# Side-chain changes in a minibinder against a Roseimaritima glycosyl hydrolase domain protein

The target was the glycosyl hydrolases family 2 sugar binding domain-containing protein from Roseimaritima multifibrata.

Target sequence: MMERPSQTHSIRLRGPWQRSAGARFCSESSQRVQLPQQCLPSQSDDAAVTSQDLSSGSGAADGWDHCYRRSFNCPTGLQGSDRVDLVVQAIDHLVAIRLNDAIVWQVPADAQAGDARGVRVPITEQLQPHNQLDLQLRLPSPALPCLTGSISLEIVSSLS

Starting minibinder: PLGLYRYDFYFRDRSGRPRHGRVILEMEEDDDYDPENVLFYGNREAARDYDPDTLRVRRRRIQ

All structures and binding outcomes here were computed, and none was measured experimentally.

## Round 1: p.Glu26Tyr, p.Met27Tyr, p.Asp49Asn

The binder's strand residue Glu26 hydrogen-bonded through its backbone to target Asn73, and both bonded to and lay against target His130. Met27 and Asp49 had no lasting contacts.

The variant greatly underperformed the starting design, the initial reference, in silico. It could not be placed reliably, leaving the cause unclear.

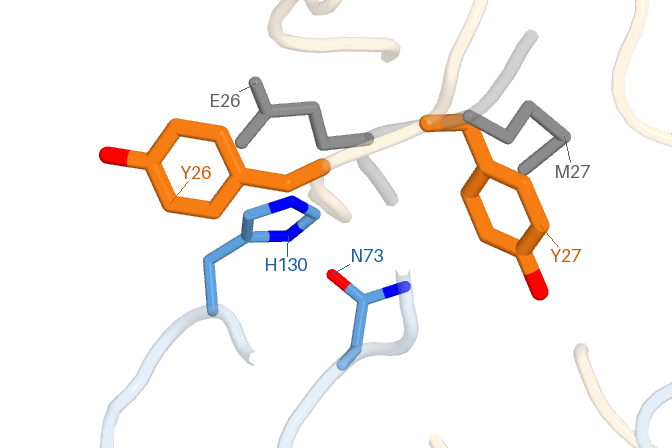
Changes p.Glu26Tyr and p.Met27Tyr near Asn73 and His130, with old side chains gray, new ones orange and target residues blue. The close-ups each come from a single predicted structure, whose polar contacts are dashed; the discussion ignores those that don't recur across predictions.

## Round 2: p.Leu2Ser, p.Glu36Thr, p.Arg44His

Arg44, in the binder's second helix, formed a salt bridge with target Asp82 and hydrogen bonds to Ser157 and the Gly77 backbone. Leu2 grazed target Ser71 and His130, and Glu36 grazed His9.

Predicted binding weakened sharply, with no dependable pose. Histidine, shorter and usually neutral, may have been unable to replace arginine's bonds.

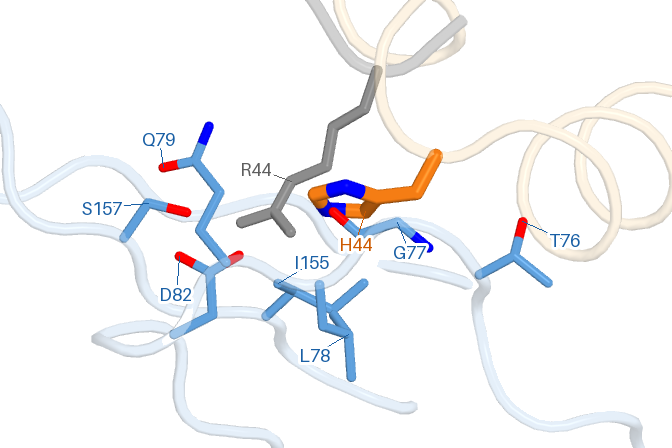
Change p.Arg44His near target Gly77, Asp82 and Ser157.

## Round 3: p.Arg6Glu, p.Glu26Pro, p.Asp51Asn

Of these binder residues, only Glu26 steadily engaged the target, at Asn73 and His130.

The result was inferior by the score. Pro26 kept the backbone bond to target Asn73 but lost His130, while binder Asp30 and Asp31 left target Pro16. These losses may have outweighed new contacts from binder Asp32 and Tyr33.

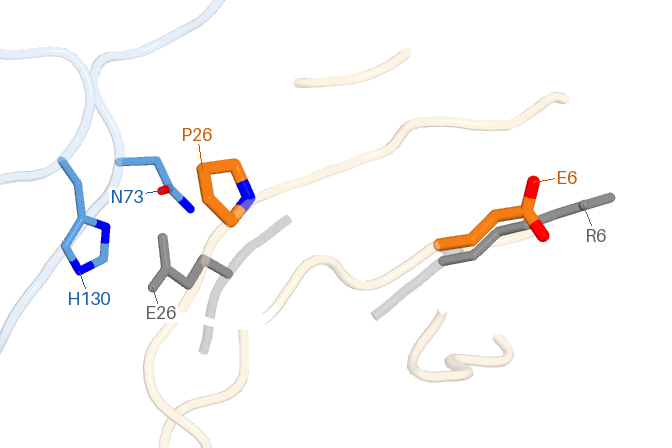
Changes p.Glu26Pro and p.Arg6Glu, with target Asn73 and His130.

## Round 4: p.Glu26Arg, p.Asp30Thr, p.Asn37Met

Binder Glu26 held target Asn73 and His130, while loop residue Asp30 met target Pro16 and paired with Arg32. Asn37, in the first helix, bonded to target His9 and touched Ile11.

The modelled interface deteriorated severely, and its geometry became uncertain. Removing acids and adding arginine may have suited this arginine-bearing surface poorly.

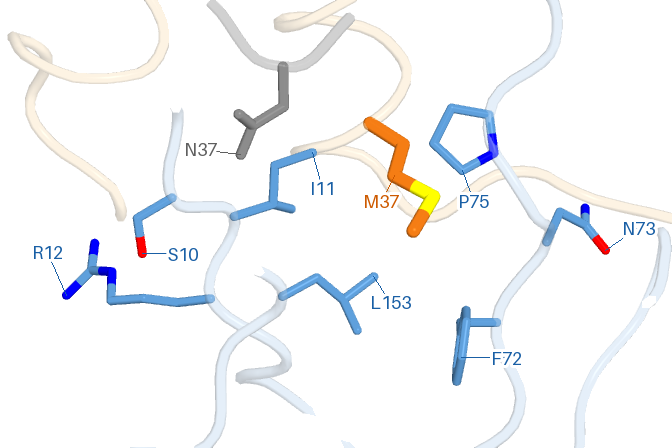
Change p.Asn37Met near target Ile11, Phe72 and Asn73.

## Round 5: p.Glu26Tyr, p.Asp31Glu, p.Asn37Glu

Binder Asp31 lay against target Pro16 and formed a salt bridge with Arg70. Glu26 engaged target Asn73 and His130, and Asn37 met His9 and Ile11.

This combination was predicted to bind far more tightly and became the reference. In a shifted pose, Tyr26 kept the bond to target Asn73 and rested on Pro129 and His130. Glu31 bonded to target Ser71 and His130, while Glu37 took over Arg70 and still touched Ile11. The longer acids plausibly reached better-placed partners. Tyr26 had also appeared in round 1, so its value probably depended on the accompanying changes.

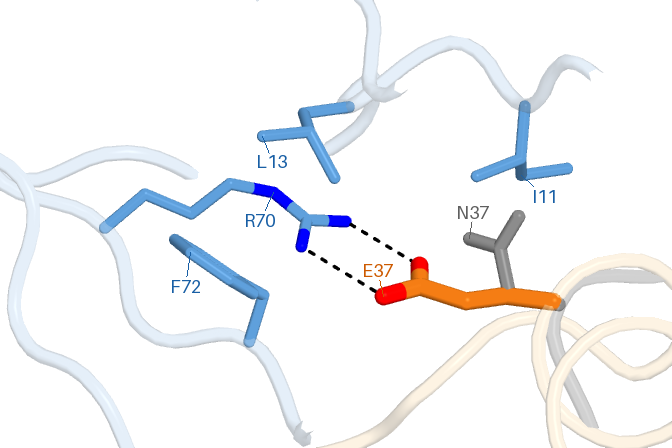
Change p.Asn37Glu near target Ile11 and Arg70, with the old binder superimposed on the new pose.

## Round 6: p.Asp34Arg, p.Phe40Arg, p.Arg48Phe

Phe40, in the binder's first helix, covered target His9, Ser10, Ile11, Pro75 and Ile155. Arg48 leaned on target Gln7 and His9, and Asp34 brushed Arg14.

Predicted binding weakened greatly. The binder adopted a different pose, with none of the new residues in steady contact. A charged arginine was probably ill-suited to Phe40's largely hydrophobic patch.

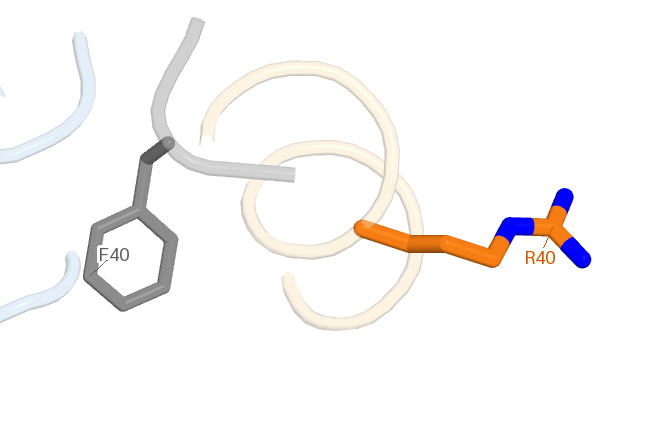
Change p.Phe40Arg, with the old binder superimposed on the new pose and no target residue close enough to draw.

## Round 7: p.Met27Tyr, p.Asp32Phe, p.Tyr41Gln

Binder Tyr41, in the first helix, lay against target Asn73 and bonded to its backbone, while its own backbone bonded to Thr76. Met27 skimmed target His130, and loop residue Asp32 had no stable partner.

The modelled interface improved, making this the reference. Gln41 bonded to the backbone of target Asn73, Cys74 and Thr76 and nestled against Pro75 and Thr76. Phe32 covered target Gly15 and Pro16, whereas Tyr27 made only glancing contact. Glutamine's amide, which both donates and accepts hydrogen bonds, and the added hydrophobic contact could each have helped.

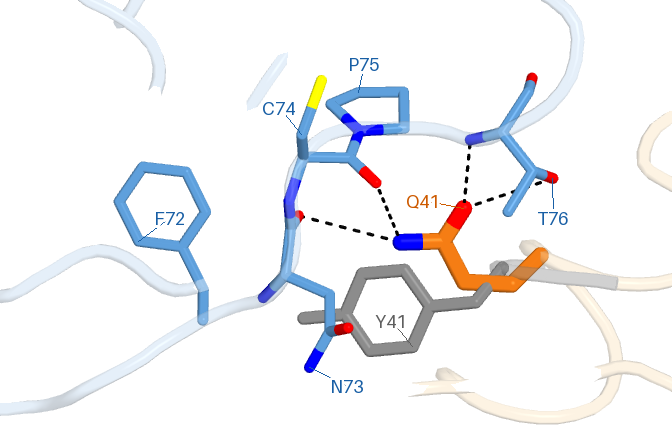
Change p.Tyr41Gln beside target Asn73, Cys74, Pro75 and Thr76.

## Round 8: p.Asp34Trp, p.Glu36Trp, p.Arg44Pro

Binder Asp34 and Glu36 now formed salt bridges with target Arg14, and Glu36 also touched Ile11. Arg44 rested on target His9 and Ile155 and bonded to the Thr76 backbone.

The variant was far inferior by the score, and no credible pose emerged. Tryptophans could not supply the salt bridges, and proline may have disrupted the helix.

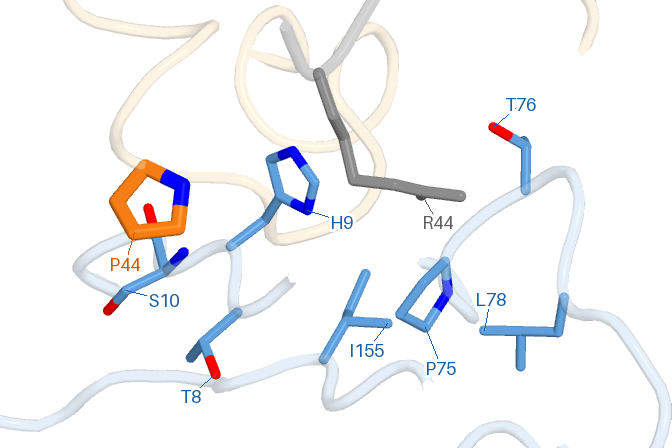
Change p.Arg44Pro near target His9, Thr76 and Ile155, with the variant superimposed on the earlier pose.

## Round 9: p.Phe9Tyr, p.Glu31Asp, p.Thr54Ser

Binder Glu31 both bonded to and pressed against target His130. Phe9 and Thr54 lacked steady contacts.

These changes were predicted to weaken binding. Asp31 retained the hydrogen bond but lost the packing, perhaps because it was a carbon shorter.

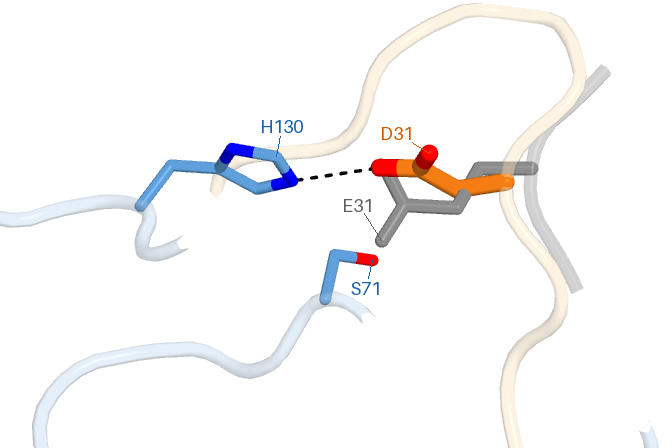
Change p.Glu31Asp near target Ser71 and His130.

## Round 10: p.Leu2Asn, p.Glu31Asp, p.Glu45Ala

Binder Leu2 and Glu31 both contacted target His130, and Glu45, in the second helix, bonded to target His9.

The design underperformed badly in silico and lacked a trustworthy pose. Since Asp31 had cost less in round 9, altering Leu2 or Glu45 probably added to the damage.

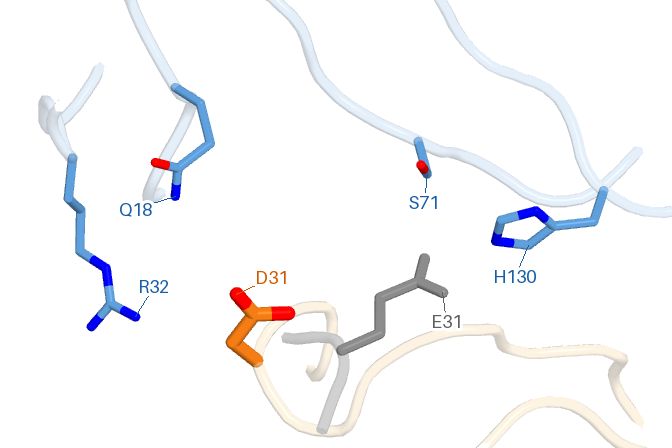
Change p.Glu31Asp near target Ser71 and His130, with the variant superimposed on the earlier pose.

## Round 11: p.Glu31Gln, p.Phe40Leu, p.Glu45Arg

Binder Phe40 spanned target His9, Ser10, Ile11 and Ile155, while Glu31 bonded to His130 and Glu45 to His9.

Weaker binding was predicted. Leu40 reached only target Ile11, Gln31 kept its bond without the packing, and Arg45 merely brushed Gln7 and His9. Leucine was apparently too small to cover the patch.

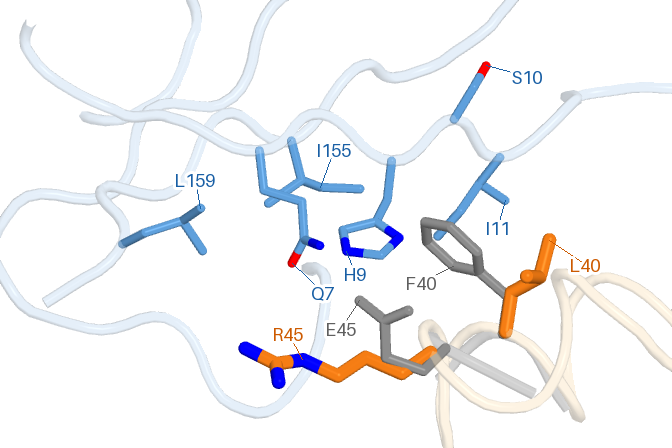
Changes p.Phe40Leu and p.Glu45Arg near target His9, Ile11 and Ile155.

## Round 12: p.Glu37Asp, p.Glu45Thr, p.Arg48Gln

Binder Glu37 touched target Ile11 and paired with Arg70. Glu45 and Arg48 bonded to target His9, and Arg48 also reached the Thr8 backbone.

The modelled interface deteriorated greatly. Asp37 kept target Arg70 but left Ile11, as did binder Glu36. Thr45 still bonded to target His9, and Gln48 bonded to the Ser10 backbone instead. Lost packing may have mattered, though the contacts hardly explained so large a drop.

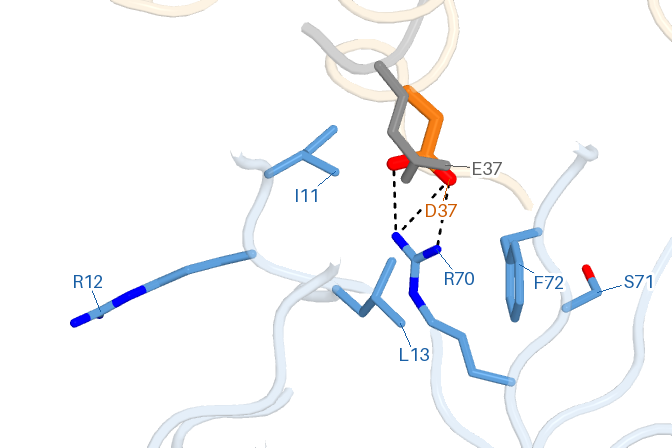
Change p.Glu37Asp near target Ile11 and Arg70.

## Round 13: p.Glu31Met, p.Phe40Trp, p.Arg48Asn

Binder Glu31 engaged target His130, Phe40 covered the Ile11 patch, and Arg48 held Thr8 and His9.

This variant was predicted to bind much more weakly. Trp40 kept the patch and added target Pro75 and a bond to the Ser10 backbone. However, Met31 left His130 and Asn48 scarcely reached His9, suggesting that lost polar contacts outweighed any benefit from the larger ring.

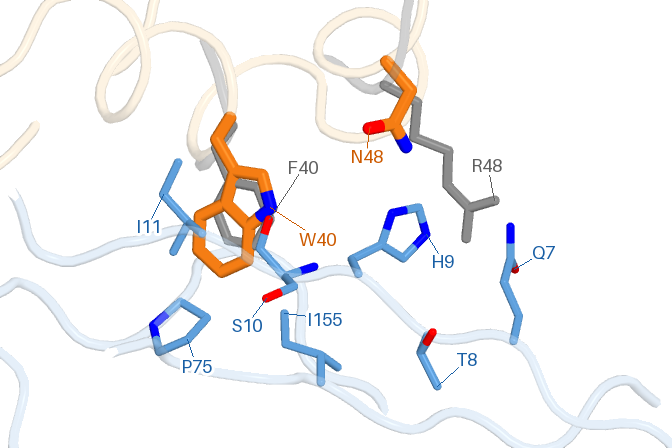
Changes p.Phe40Trp and p.Arg48Asn near target Thr8, His9, Ser10 and Ile11.

## Round 14: p.Leu25Val, p.Glu31Trp, p.Phe40Trp

The binder's strand residue Leu25 rested on target Asn73, Glu31 on His130, and Phe40 on the Ile11 patch.

The result was markedly inferior by the score. The pose moved, and binder Val25 lost contact while Tyr26 lost its bond to target Asn73. Trp31 lay on target Asn73 and His130, and Trp40 left Ser10 and Ile11. The added bulk may have displaced the binder.

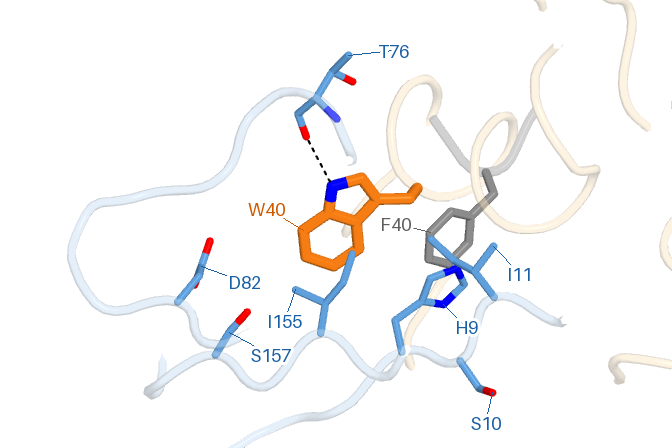
Change p.Phe40Trp near target His9, Thr76 and Ile155.

## Round 15: p.Leu25Asn, p.Arg44Ser, p.Arg48Asn

Binder Leu25 touched target Asn73, while Arg44 and Arg48 together reached Thr8, His9, Thr76 and Ile155.

Predicted binding weakened substantially. In an altered pose, Asn25 only skimmed the target, and Ser44 and Asn48 had no lasting contacts. Both were probably too short to reach across from the helix.

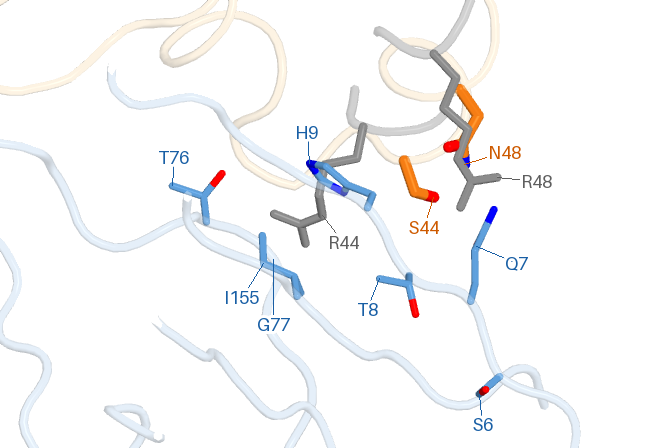
Changes p.Arg44Ser and p.Arg48Asn near target Thr8, His9, Thr76 and Ile155.

## Round 16: p.Val23Tyr, p.Glu36Asp, p.Phe40Asn

Binder Val23 grazed target Thr76, Glu36 met Ile11 and Arg14, and Phe40 covered the Ile11 patch.

The variant heavily underperformed in silico and could not be positioned with confidence. Shortening Glu36 and replacing the ring with a small amide likely left target Ile11 poorly covered.

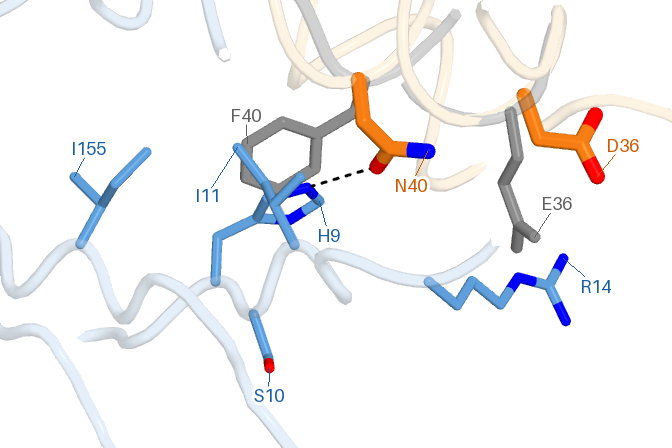
Changes p.Phe40Asn and p.Glu36Asp near target His9, Ile11, Arg14 and Ile155.

## Round 17: p.Phe32Tyr, p.Glu37Gln, p.Gln41Asp

Binder Phe32 covered target Gly15 and Pro16, Glu37 paired with Arg70, and Gln41 bonded along the backbone at Asn73, Cys74 and Thr76.

Much weaker binding was predicted. As the pose slid, Tyr32 met target Pro16 and Arg70, and Gln37 gave up the salt bridge, which passed to binder Asp34. Asp41 bonded to target Thr76 and Gly77 but lost Asn73 and Cys74, plausibly because a carboxylate cannot donate hydrogen bonds to backbone carbonyls.

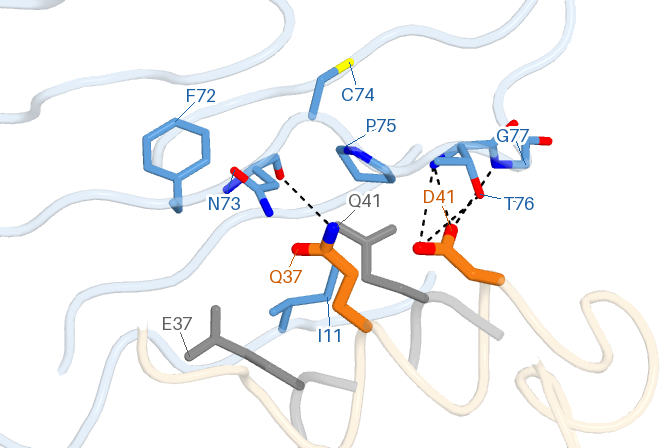
Changes p.Gln41Asp and p.Glu37Gln near target Ile11, Asn73, Cys74 and Thr76.

## The final design and what the predictions favored

The best design came from round 7 and carried p.Glu26Tyr, p.Met27Tyr, p.Asp31Glu, p.Asp32Phe, p.Asn37Glu and p.Tyr41Gln. Its interface was confidently modelled, and it was predicted to bind far more tightly than the start.

Final sequence: PLGLYRYDFYFRDRSGRPRHGRVILYYEEDEFYDPEEVLFQGNREAARDYDPDTLRVRRRRIQ

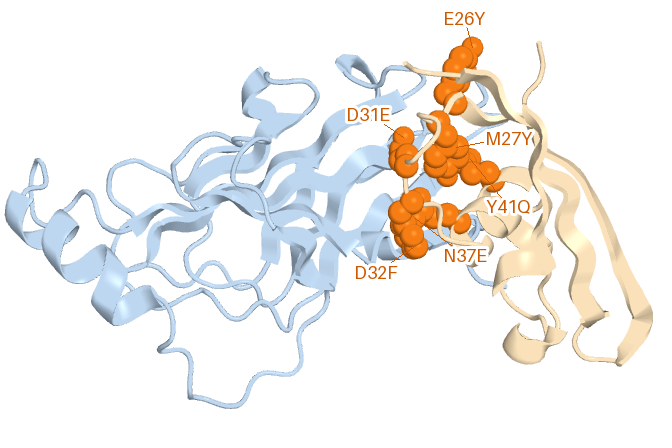
The final complex, with the target pale blue, the binder pale orange and side chains differing from the start as orange spheres.

Because changes came in groups, individual preferences remained inferences. The predictions favored binder Phe40 over target His9, Ile11 and Ile155, Phe32 on Gly15 and Pro16, and a glutamine at binder position 41 to bond with the backbone from Asn73 to Thr76. Binder Leu25 and Tyr26 held target Asn73, with Tyr26, Leu2 and Glu31 gathered around His130.

They also favored acids at binder positions 34, 36 and 37 opposite target Arg14 and Arg70, the glutamates also covering Ile11, and the long side chains of Arg44, Glu45 and Arg48 around target His9. They argued against shortening these glutamates and arginines, removing their charges, putting proline in the second helix, or making position 40 smaller or polar, and they offered no support for extra bulk from tryptophan.